Researcher: A phenylalanine sits on a strand of this Chromobacterium head-tail adaptor protein, near a methionine and an arginine. What does a minibinder need to cover that site?

The target: MRAGLLRHRGEIIGVGRAWFGLMEKAASADNAIAGLRVASFVELRARADTPLSPMSHVRIGARLFVVMFSRATPGGQAAAVVELAGQPARYLPREGQPVPTRCHVQRDAVLVGENNSRVVYRARLEVPLIECPRPQPGDKIEVGGVVYTVSALAHDGDDGIVRAVWGDARKAIDED

The starting binder: MSLKQIVFKQKANAQYIAVLLKEIEEAGDSEEDQIQKKENEEMAKDMIVYLGKLFKMYEEKKRNQ

Co-folded model of the target and the binder:
């Protein structure tokens, strides 16, 4: 791909829109990254006056990136980014409107009762803080056709980009 | 910034540096590949410096806890 082409219109969340180039890096460093972050590495290119800094969040279409580092180049600037992917999801706060987001689900099946009469789905759910800044116990997250009720924040589950919570799934019908 | 947030940034930068070094190692002899190799080298150098700053921040934060 030619390095000078800024063909993608994106949004620097909370700042403004800009034109970007996308360069996919080799995925040869398999670090077994589980969760919301994908093992795809991308370099964004932008004009020199584009306001990118570490922790800037850039949305291009459906893709969401977090800038880890940026540097000046002869043609403008280049940014090393992490992509936040996961599955399409909806954050359902107890008060307010549903929020479209993305979520990584690590589902654990927990047997209830000694007779294994019912399987309760308990999951560790990761959401991007920029889209879901304060998930709270009692809120719900809809992902993969399942509605999870947030039961607790995960211990050590906030790294400034991603928040992990514990969620419990109800029966197929939520009467609320 | 919490220690956990610093460690995340350390890890993410280190992983990206590893990818850059792999591309540098595998770069072909074409003019295009050599230009990209040079750009990757400059990015890696700058990110290594930044990673050093993150480690200093980690030590300072740890000492104050």
């Amino acid at each position: 791909m030619r390095a000078g082409l800024l063909r993608h219109r994106g949004e620097i969340i909370g700042v403004g829109r800009a034109w970007f180039g996308l360069m996919e890096k080799a995925a040869s460093a398999d670090n077994a990254i589980a969760g919301l972050r994908v093992a795809s590495f991308v370099e964004l290119r932008a004009r020199a006056d584009t306001p990118l800094s570490p922790m800037s969040h850039v949305r291009i279409g459906a893709r969401l990136f977090v800038v880890m580092f940026s540097r000046a180049t002869p043609g403008g600037q280049a940014a090393a980014v992490v992509e936040l992917a996961g599955q399409p999801a909806r954050y359902l706060p107890r008060e307010g409107q549903p929020v479209p987001t993305r979520c990584h689900v690590q589902r654990d099946a927990v047997l209830v009762g000694e007779n294994n009469s019912r399987v309760v789905y308990r999951a560790r759910l990761e959401v991007p803080l920029i889209e879901c800044p304060r998930p709270q116990p009692g809120d719900k997250i809809e992902v993969g056709g399942v509605v999870y009720t947030v039961s607790a924040l995960a211990h050590d589950g906030d790294d400034g980009i991603v928040r992990a919570v514990w969620g419990d799934a109800r029966k197929a019908i939520d009467e609320d | 910034m919490s220690l956990k947030q610093i460690v995340f940034k350390q890890k993410a930068n280190a992983q990206y540096i590893a990818v850059l070094l792999k591309e540098i190692e595998e770069a072909g002899d074409s003019e295009e590949d050599q230009i990209q190799k040079k750009e990757n080298e400059e990015m890696a150098k700058d990110m290594i410096v930044y990673l050093g700053k993150l480690f200093k921040m980690y030590e300072e934060k740890k000492r104050n806890q």

Modeller: That is the target's F69, which the binder's second helix covers, while its first helix runs past target M68 and F41. All the structures and outcomes here are computed, and none is measured.

Researcher: Take V to A at position 19 of the binder, with E to N at 42. V19 rests on target K25 and F41, and E42 grazes R71. Does this variant outperform the start?

Modeller: No, they are predicted to bind alike, so the start stays. A19 only brushes target N31 and F41, and N42 still grazes R71. The valine's extra bulk seems dispensable.

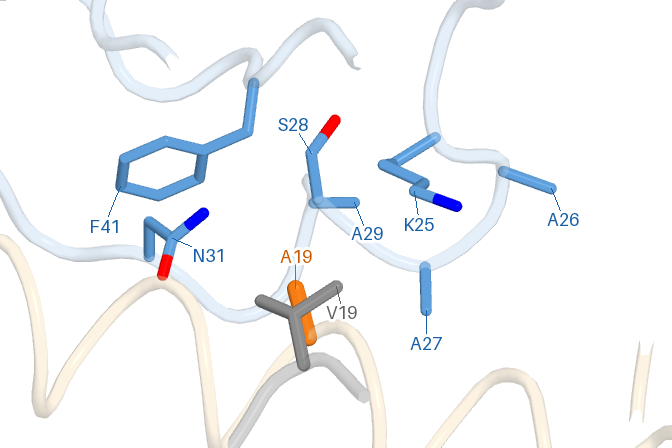
V to A at position 19 near target K25, N31 and F41, with the old side chain gray, the new one orange and the target's residues blue. Here and below, any dashes link polar atoms that lie close in one sampled model; some don't hold up in repeat predictions, and the text doesn't count them.

Researcher: Would you expect M to K at position 43, with Y to L at 50, to destabilise the complex? M43 lies against target F69, R71 and A78, and Y50 against F69.

Modeller: Yes, severely: the prediction finds no reliable placement for the binder. A lysine beside R71 could be repelled, and leucine offers F69 no ring, but either mutation could be responsible.

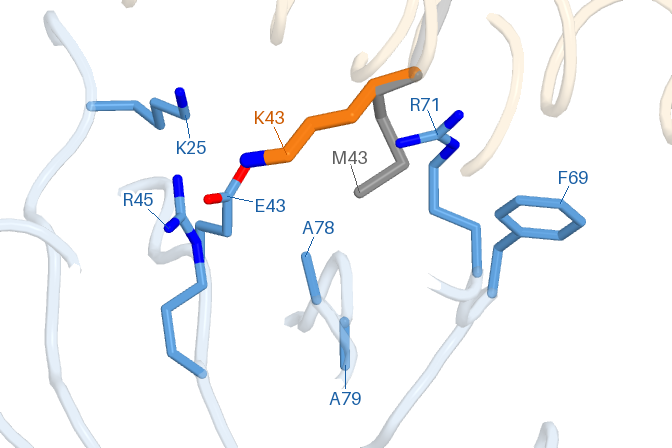
M to K at position 43, overlaid on the earlier pose, near target F69, R71 and A78.

Researcher: Should F to Y at position 8, with M to E at 43, be avoided? F8 contacts target R37 and I161, and M43 covers the F69 patch.

Modeller: Yes, predicted binding drops sharply, and the pose is uncertain. Both mutations put polar groups where nonpolar side chains sat, which may be costly if they are buried.

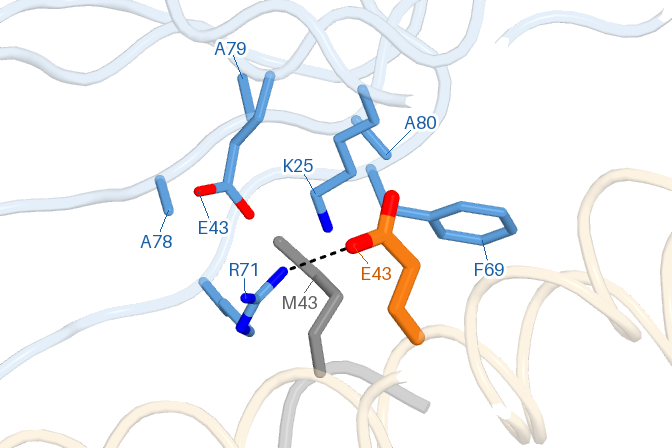
M to E at position 43, near target F69, R71 and A78.

Researcher: Y16 touches target K25, F41, V42 and A80 and hydrogen-bonds to the V42 backbone, while K22 skims S28. Does Y to I at position 16, with K to Y at 22, outperform the start?

Modeller: No, predicted binding is similar. I16 meets target M68 and A80, and Y22 meets A26 and A27. The hydrogen bond goes, as does binder E23's salt bridge to K25, so gains may offset losses.

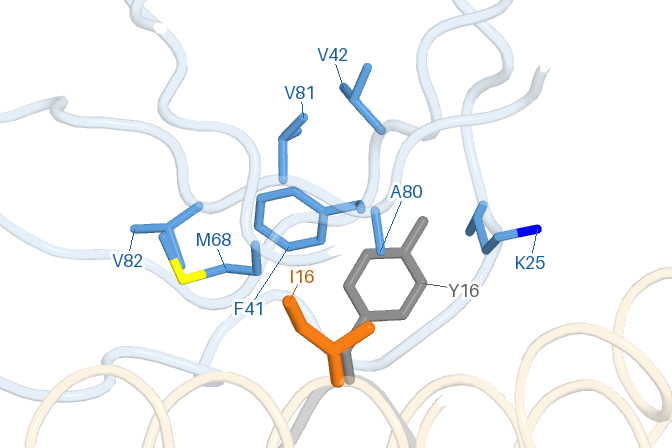
Y to I at position 16, among target F41, V42, M68 and A80.

Researcher: Would Q to L at position 15, with M to F at 47, destabilise the complex? Q15 leans on target I33 and F41, and M47 on F69 and A80.

Modeller: Yes, it is predicted to be far less stable, with no trustworthy pose. A rigid ring may not fit where methionine bends, though the leucine could equally be at fault.

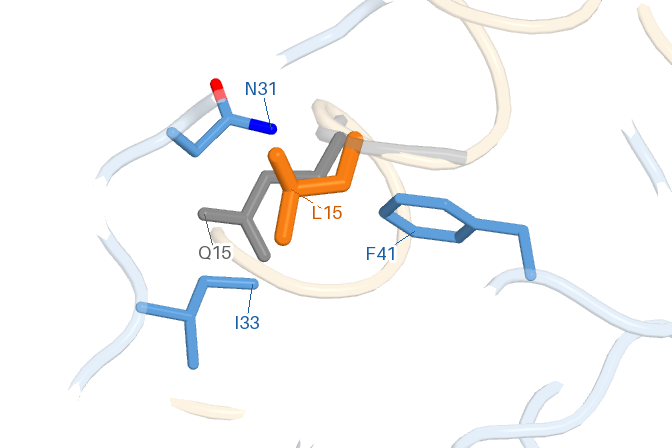
Q to L at position 15, overlaid on the earlier pose, near target I33 and F41.

Researcher: Should M to D at position 43 be avoided on its own, given the methionine's contacts with target F69, R71 and A78?

Modeller: Yes, predicted binding falls steeply, again without a dependable pose. Every variant with a charge here, of either sign, fares badly. I infer that covering the nonpolar patch matters more than pairing with R71.

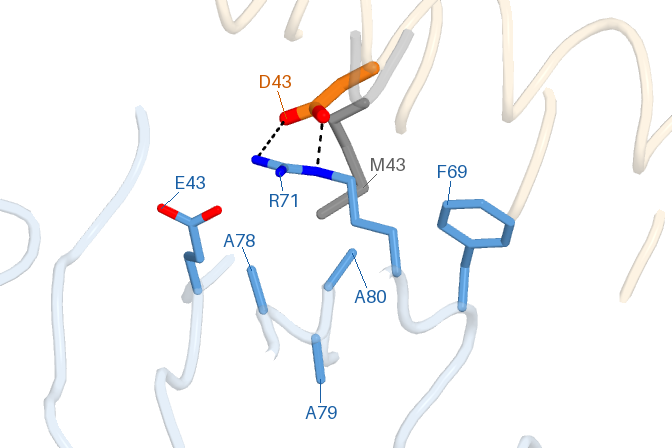
M to D at position 43, near target F69, R71 and A78.

Researcher: Does Q to R at position 15, with D to E at 46, outperform the start? Q15 touches target I33 and F41, and D46 touches F69 and forms a salt bridge with R71.

Modeller: Yes, it is predicted to bind better and becomes the best design so far. R15 keeps the same partners, and E46 keeps its own while also lying along R71. Glutamate's extra reach may help, but the mutations share the credit.

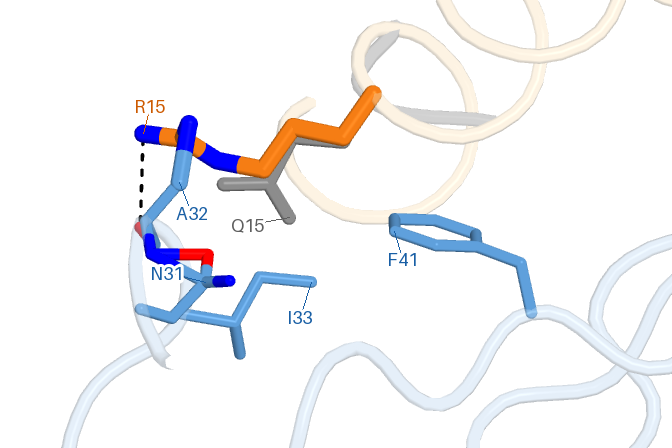
Q to R at position 15, beside target I33 and F41.

Researcher: Would you expect L to F at position 20 to destabilise that complex? L20 hardly reaches target K25.

Modeller: Yes, the predicted loss is large. F20 now presses on K25, while binder Y16 loses its packing with target V42, and binder E23 with K25. The ring probably crowds its neighbours out of place.

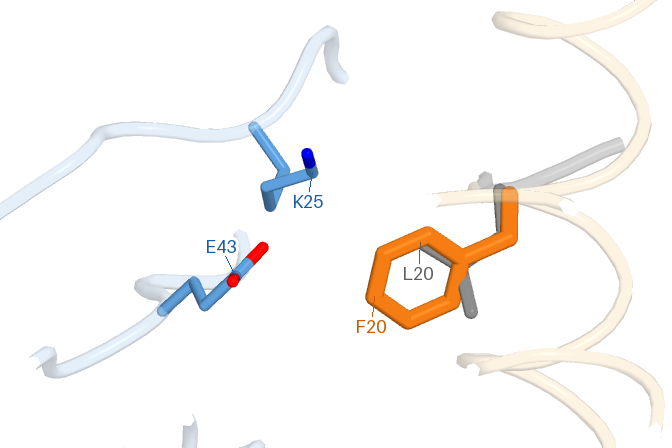
L to F at position 20, near target K25 and E43.

Researcher: Should K to V at position 4, with M to L at 47, be avoided? K4 lies on target D156 and D159, and M47 on F69 and A80.

Modeller: Yes, modelled binding is much weaker. V4 scarcely reaches D159, and L47 keeps F69 but loses A80. Losing a positive charge beside an acidic loop could hurt, as could leucine's shorter reach.

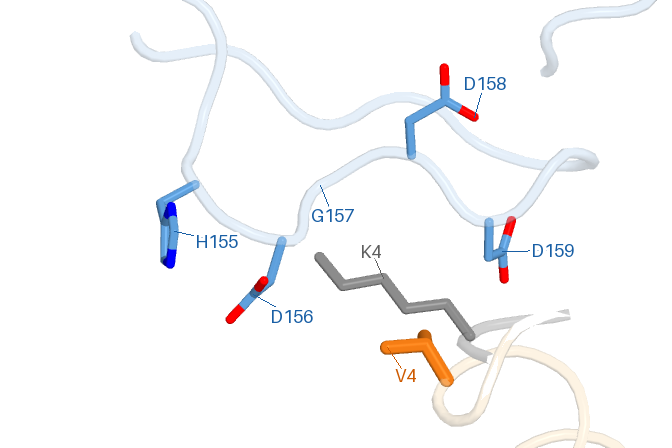
K to V at position 4, beside target D156 and D159.

Researcher: A12 sits against target M68, and L20 skims K25. Does A to G at position 12, with L to V at 20, outperform the best design so far?

Modeller: Yes, by a wide predicted margin, and both mutations carry forward. G12 only grazes target L36 and M68, and V20 grazes K25. However, binder Q5 gains target M55, K9 gains P54, and K4 trades D156 for a hydrogen bond to the D158 backbone. Binder E39 loses a salt bridge to R45 but also an unfavourable approach to target E43. Glycine usually weakens a helix, yet smaller side chains may let this one seat better. Neither mutation is isolated.

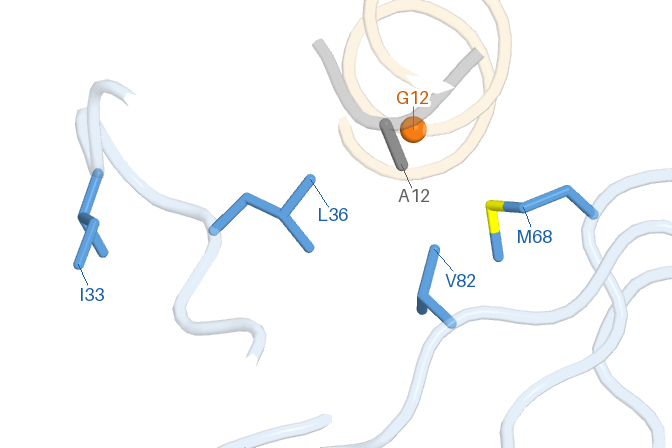
A to G at position 12, near target L36 and M68.

Researcher: Would K to M at position 9 destabilise the complex? K9 now rests on target P54 and M55.

Modeller: No, the complex is likely stabilised, making this the best design so far. M9 keeps both partners and adds M68, while binder M1 gains M55 and Q5 hydrogen-bonds to the G160 backbone. An uncharged, flexible chain plausibly suits this greasy patch.

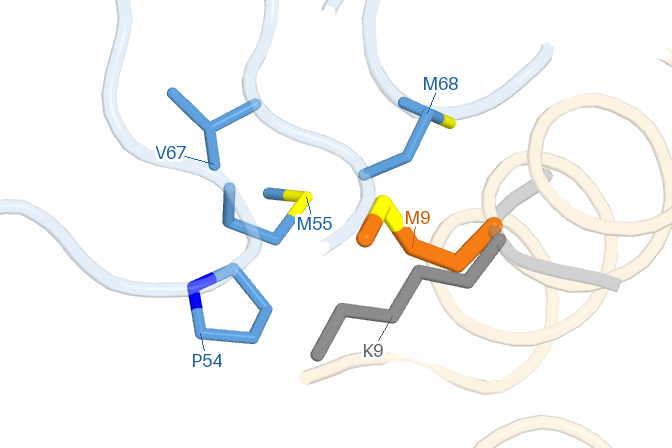
K to M at position 9, among target P54, M55 and M68.

Researcher: Should Y to F at position 50 be avoided? Y50 covers target P54 and F69.

Modeller: Not necessarily; it is predicted to be neutral, and the tyrosine stays. F50 keeps both contacts, suggesting that the hydroxyl adds little.

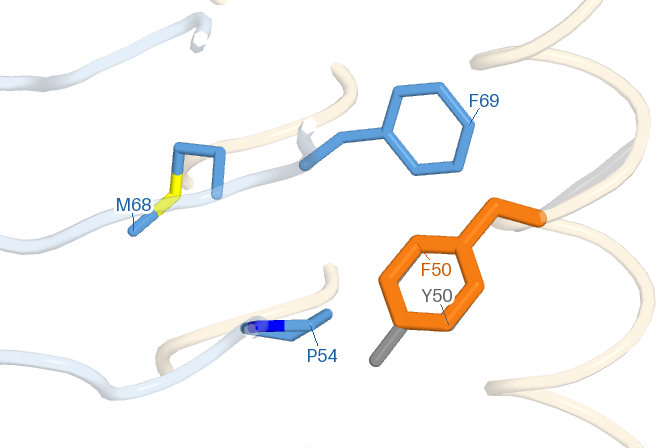
Y to F at position 50, against target P54 and F69.

Researcher: R15 now hydrogen-bonds to target S28 and touches F41, and Y50 spans P54 and F69. Does R to Y at position 15, with Y to V at 50, outperform the best design so far?

Modeller: No, it underperforms in the prediction. Y15 shifts to target N31, I33 and A39, hydrogen-bonding to the D30 and A32 backbone. V50 loses P54, and binder N13 loses its hold on M68. The missing ring at 50 may matter, but so may the move away from F41.

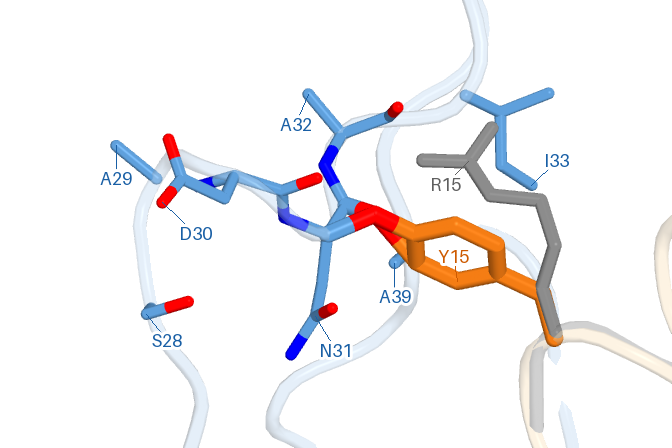
R to Y at position 15, near target S28, D30, A32 and I33.

Researcher: Would E to K at position 23 destabilise the complex, given E23's salt bridge with target K25?

Modeller: No, stability likely stays the same. K23 still touches K25 and hydrogen-bonds to its backbone, and binder E39 regains its bridge to R45. These may compensate, or the original bridge may be worth little.

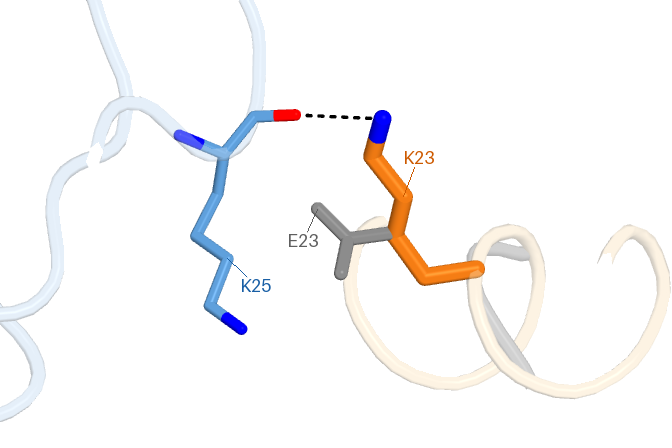
E to K at position 23, beside target K25.

Researcher: Should Y to L at position 16, with E to D at 42, be avoided? Y16 contacts target F41, V42, A80 and V81 and hydrogen-bonds to the V42 and E43 backbone. E42 lies on R71.

Modeller: Not necessarily; predicted binding holds level. L16 settles against target A39, M68, A80 and V81, and D42 forms a salt bridge with R71. As with isoleucine, nonpolar packing may stand in for tyrosine's hydrogen bonds.

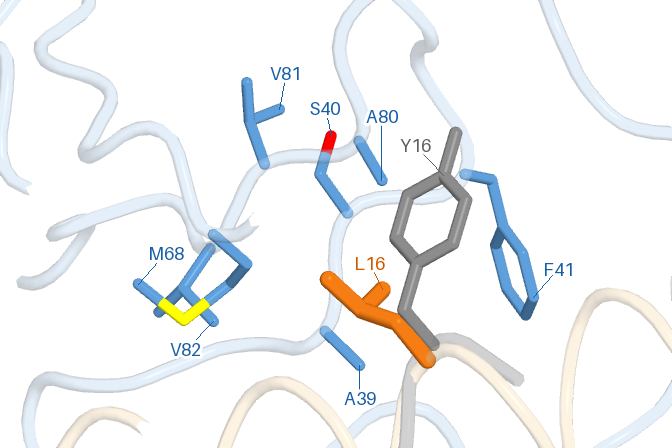
Y to L at position 16, among target A39, M68, A80 and V81.

Researcher: Does Q to R at position 5 outperform the best design so far? Q5 touches target M55 and G160, hydrogen-bonding to the latter's backbone.

Modeller: No, they are predicted to perform alike. R5 makes the same contacts, so the added charge apparently brings little.

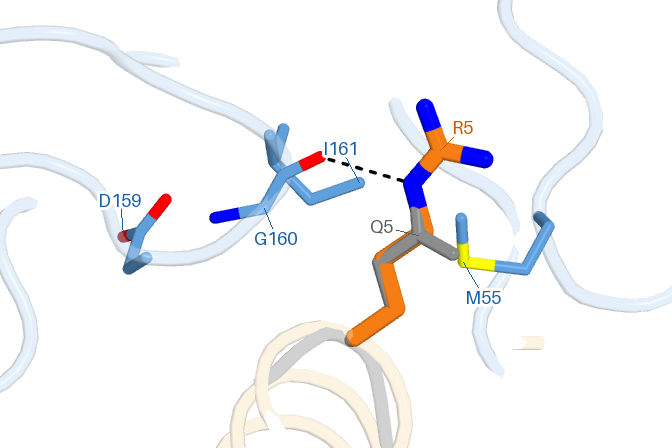
Q to R at position 5, near target M55 and G160.

Researcher: Would E to D at position 42 alone destabilise the complex, with E42 resting on target R71?

Modeller: No, modelled stability is about unchanged. D42 hardly touches R71 here, so that contact seems minor.

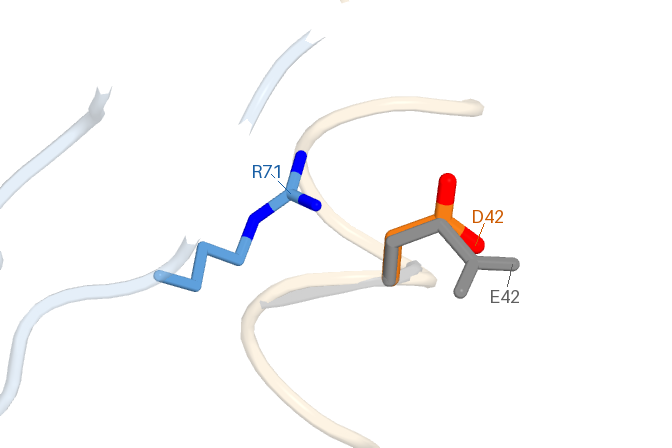
E to D at position 42, beside target R71.

Researcher: Should E to A at position 39 be avoided? E39 now has a salt bridge with target R71.

Modeller: Not necessarily; the predicted effect is neutral. A39 just brushes R71, and binder Q36 gains a hydrogen bond to R45. Binder E46 may be partner enough for R71.

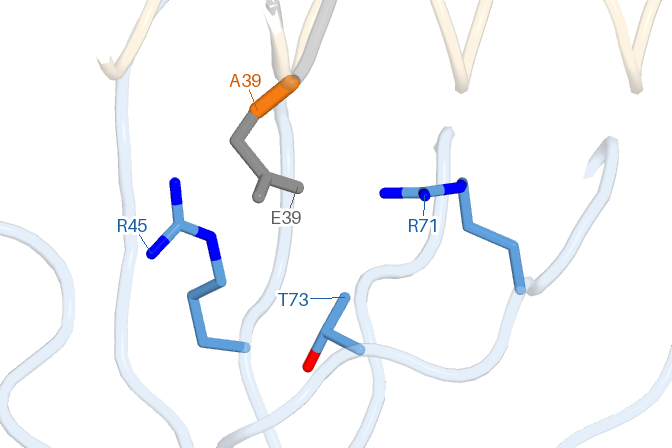
E to A at position 39, near target R45 and R71.

Researcher: Which design comes out best overall?

Modeller: The one combining K to M at position 9, A to G at 12, Q to R at 15, L to V at 20 and D to E at 46. It has a confidently modelled interface and is predicted to bind far better than the start.

Its sequence: MSLKQIVFMQKGNARYIAVVLKEIEEAGDSEEDQIQKKENEEMAKEMIVYLGKLFKMYEEKKRNQ

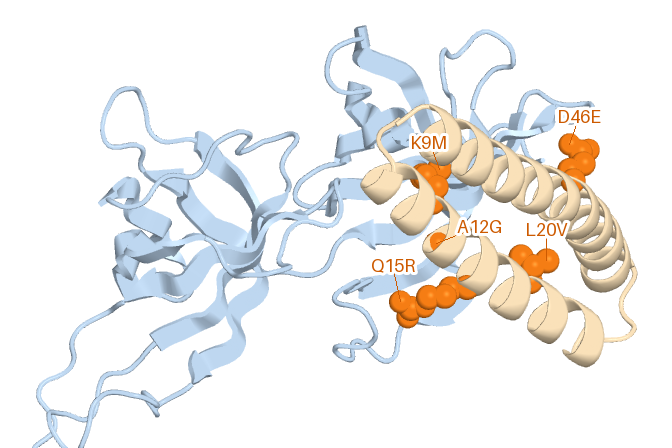
The final complex, with the target pale blue, the binder pale orange and the side chains that differ from the start as orange spheres.

Researcher: So what does this target want from a binder?

Modeller: The predictions favor nonpolar cover around target F69 and M68. On the binder, that means methionine at 43 and 9 and probably at 47, likely rings at 8 and 50, and a sizeable hydrophobic residue at 16. They favor small residues at 12 and 20 as a pair, and likewise arginine at 15 with glutamate at 46, facing target R71. Lysine at 4 may suit the acidic loop. Positions 5, 19, 23, 39 and 42 tolerate the changes tried. The clearest things to avoid are a charge at 43 and a bulky ring at 20.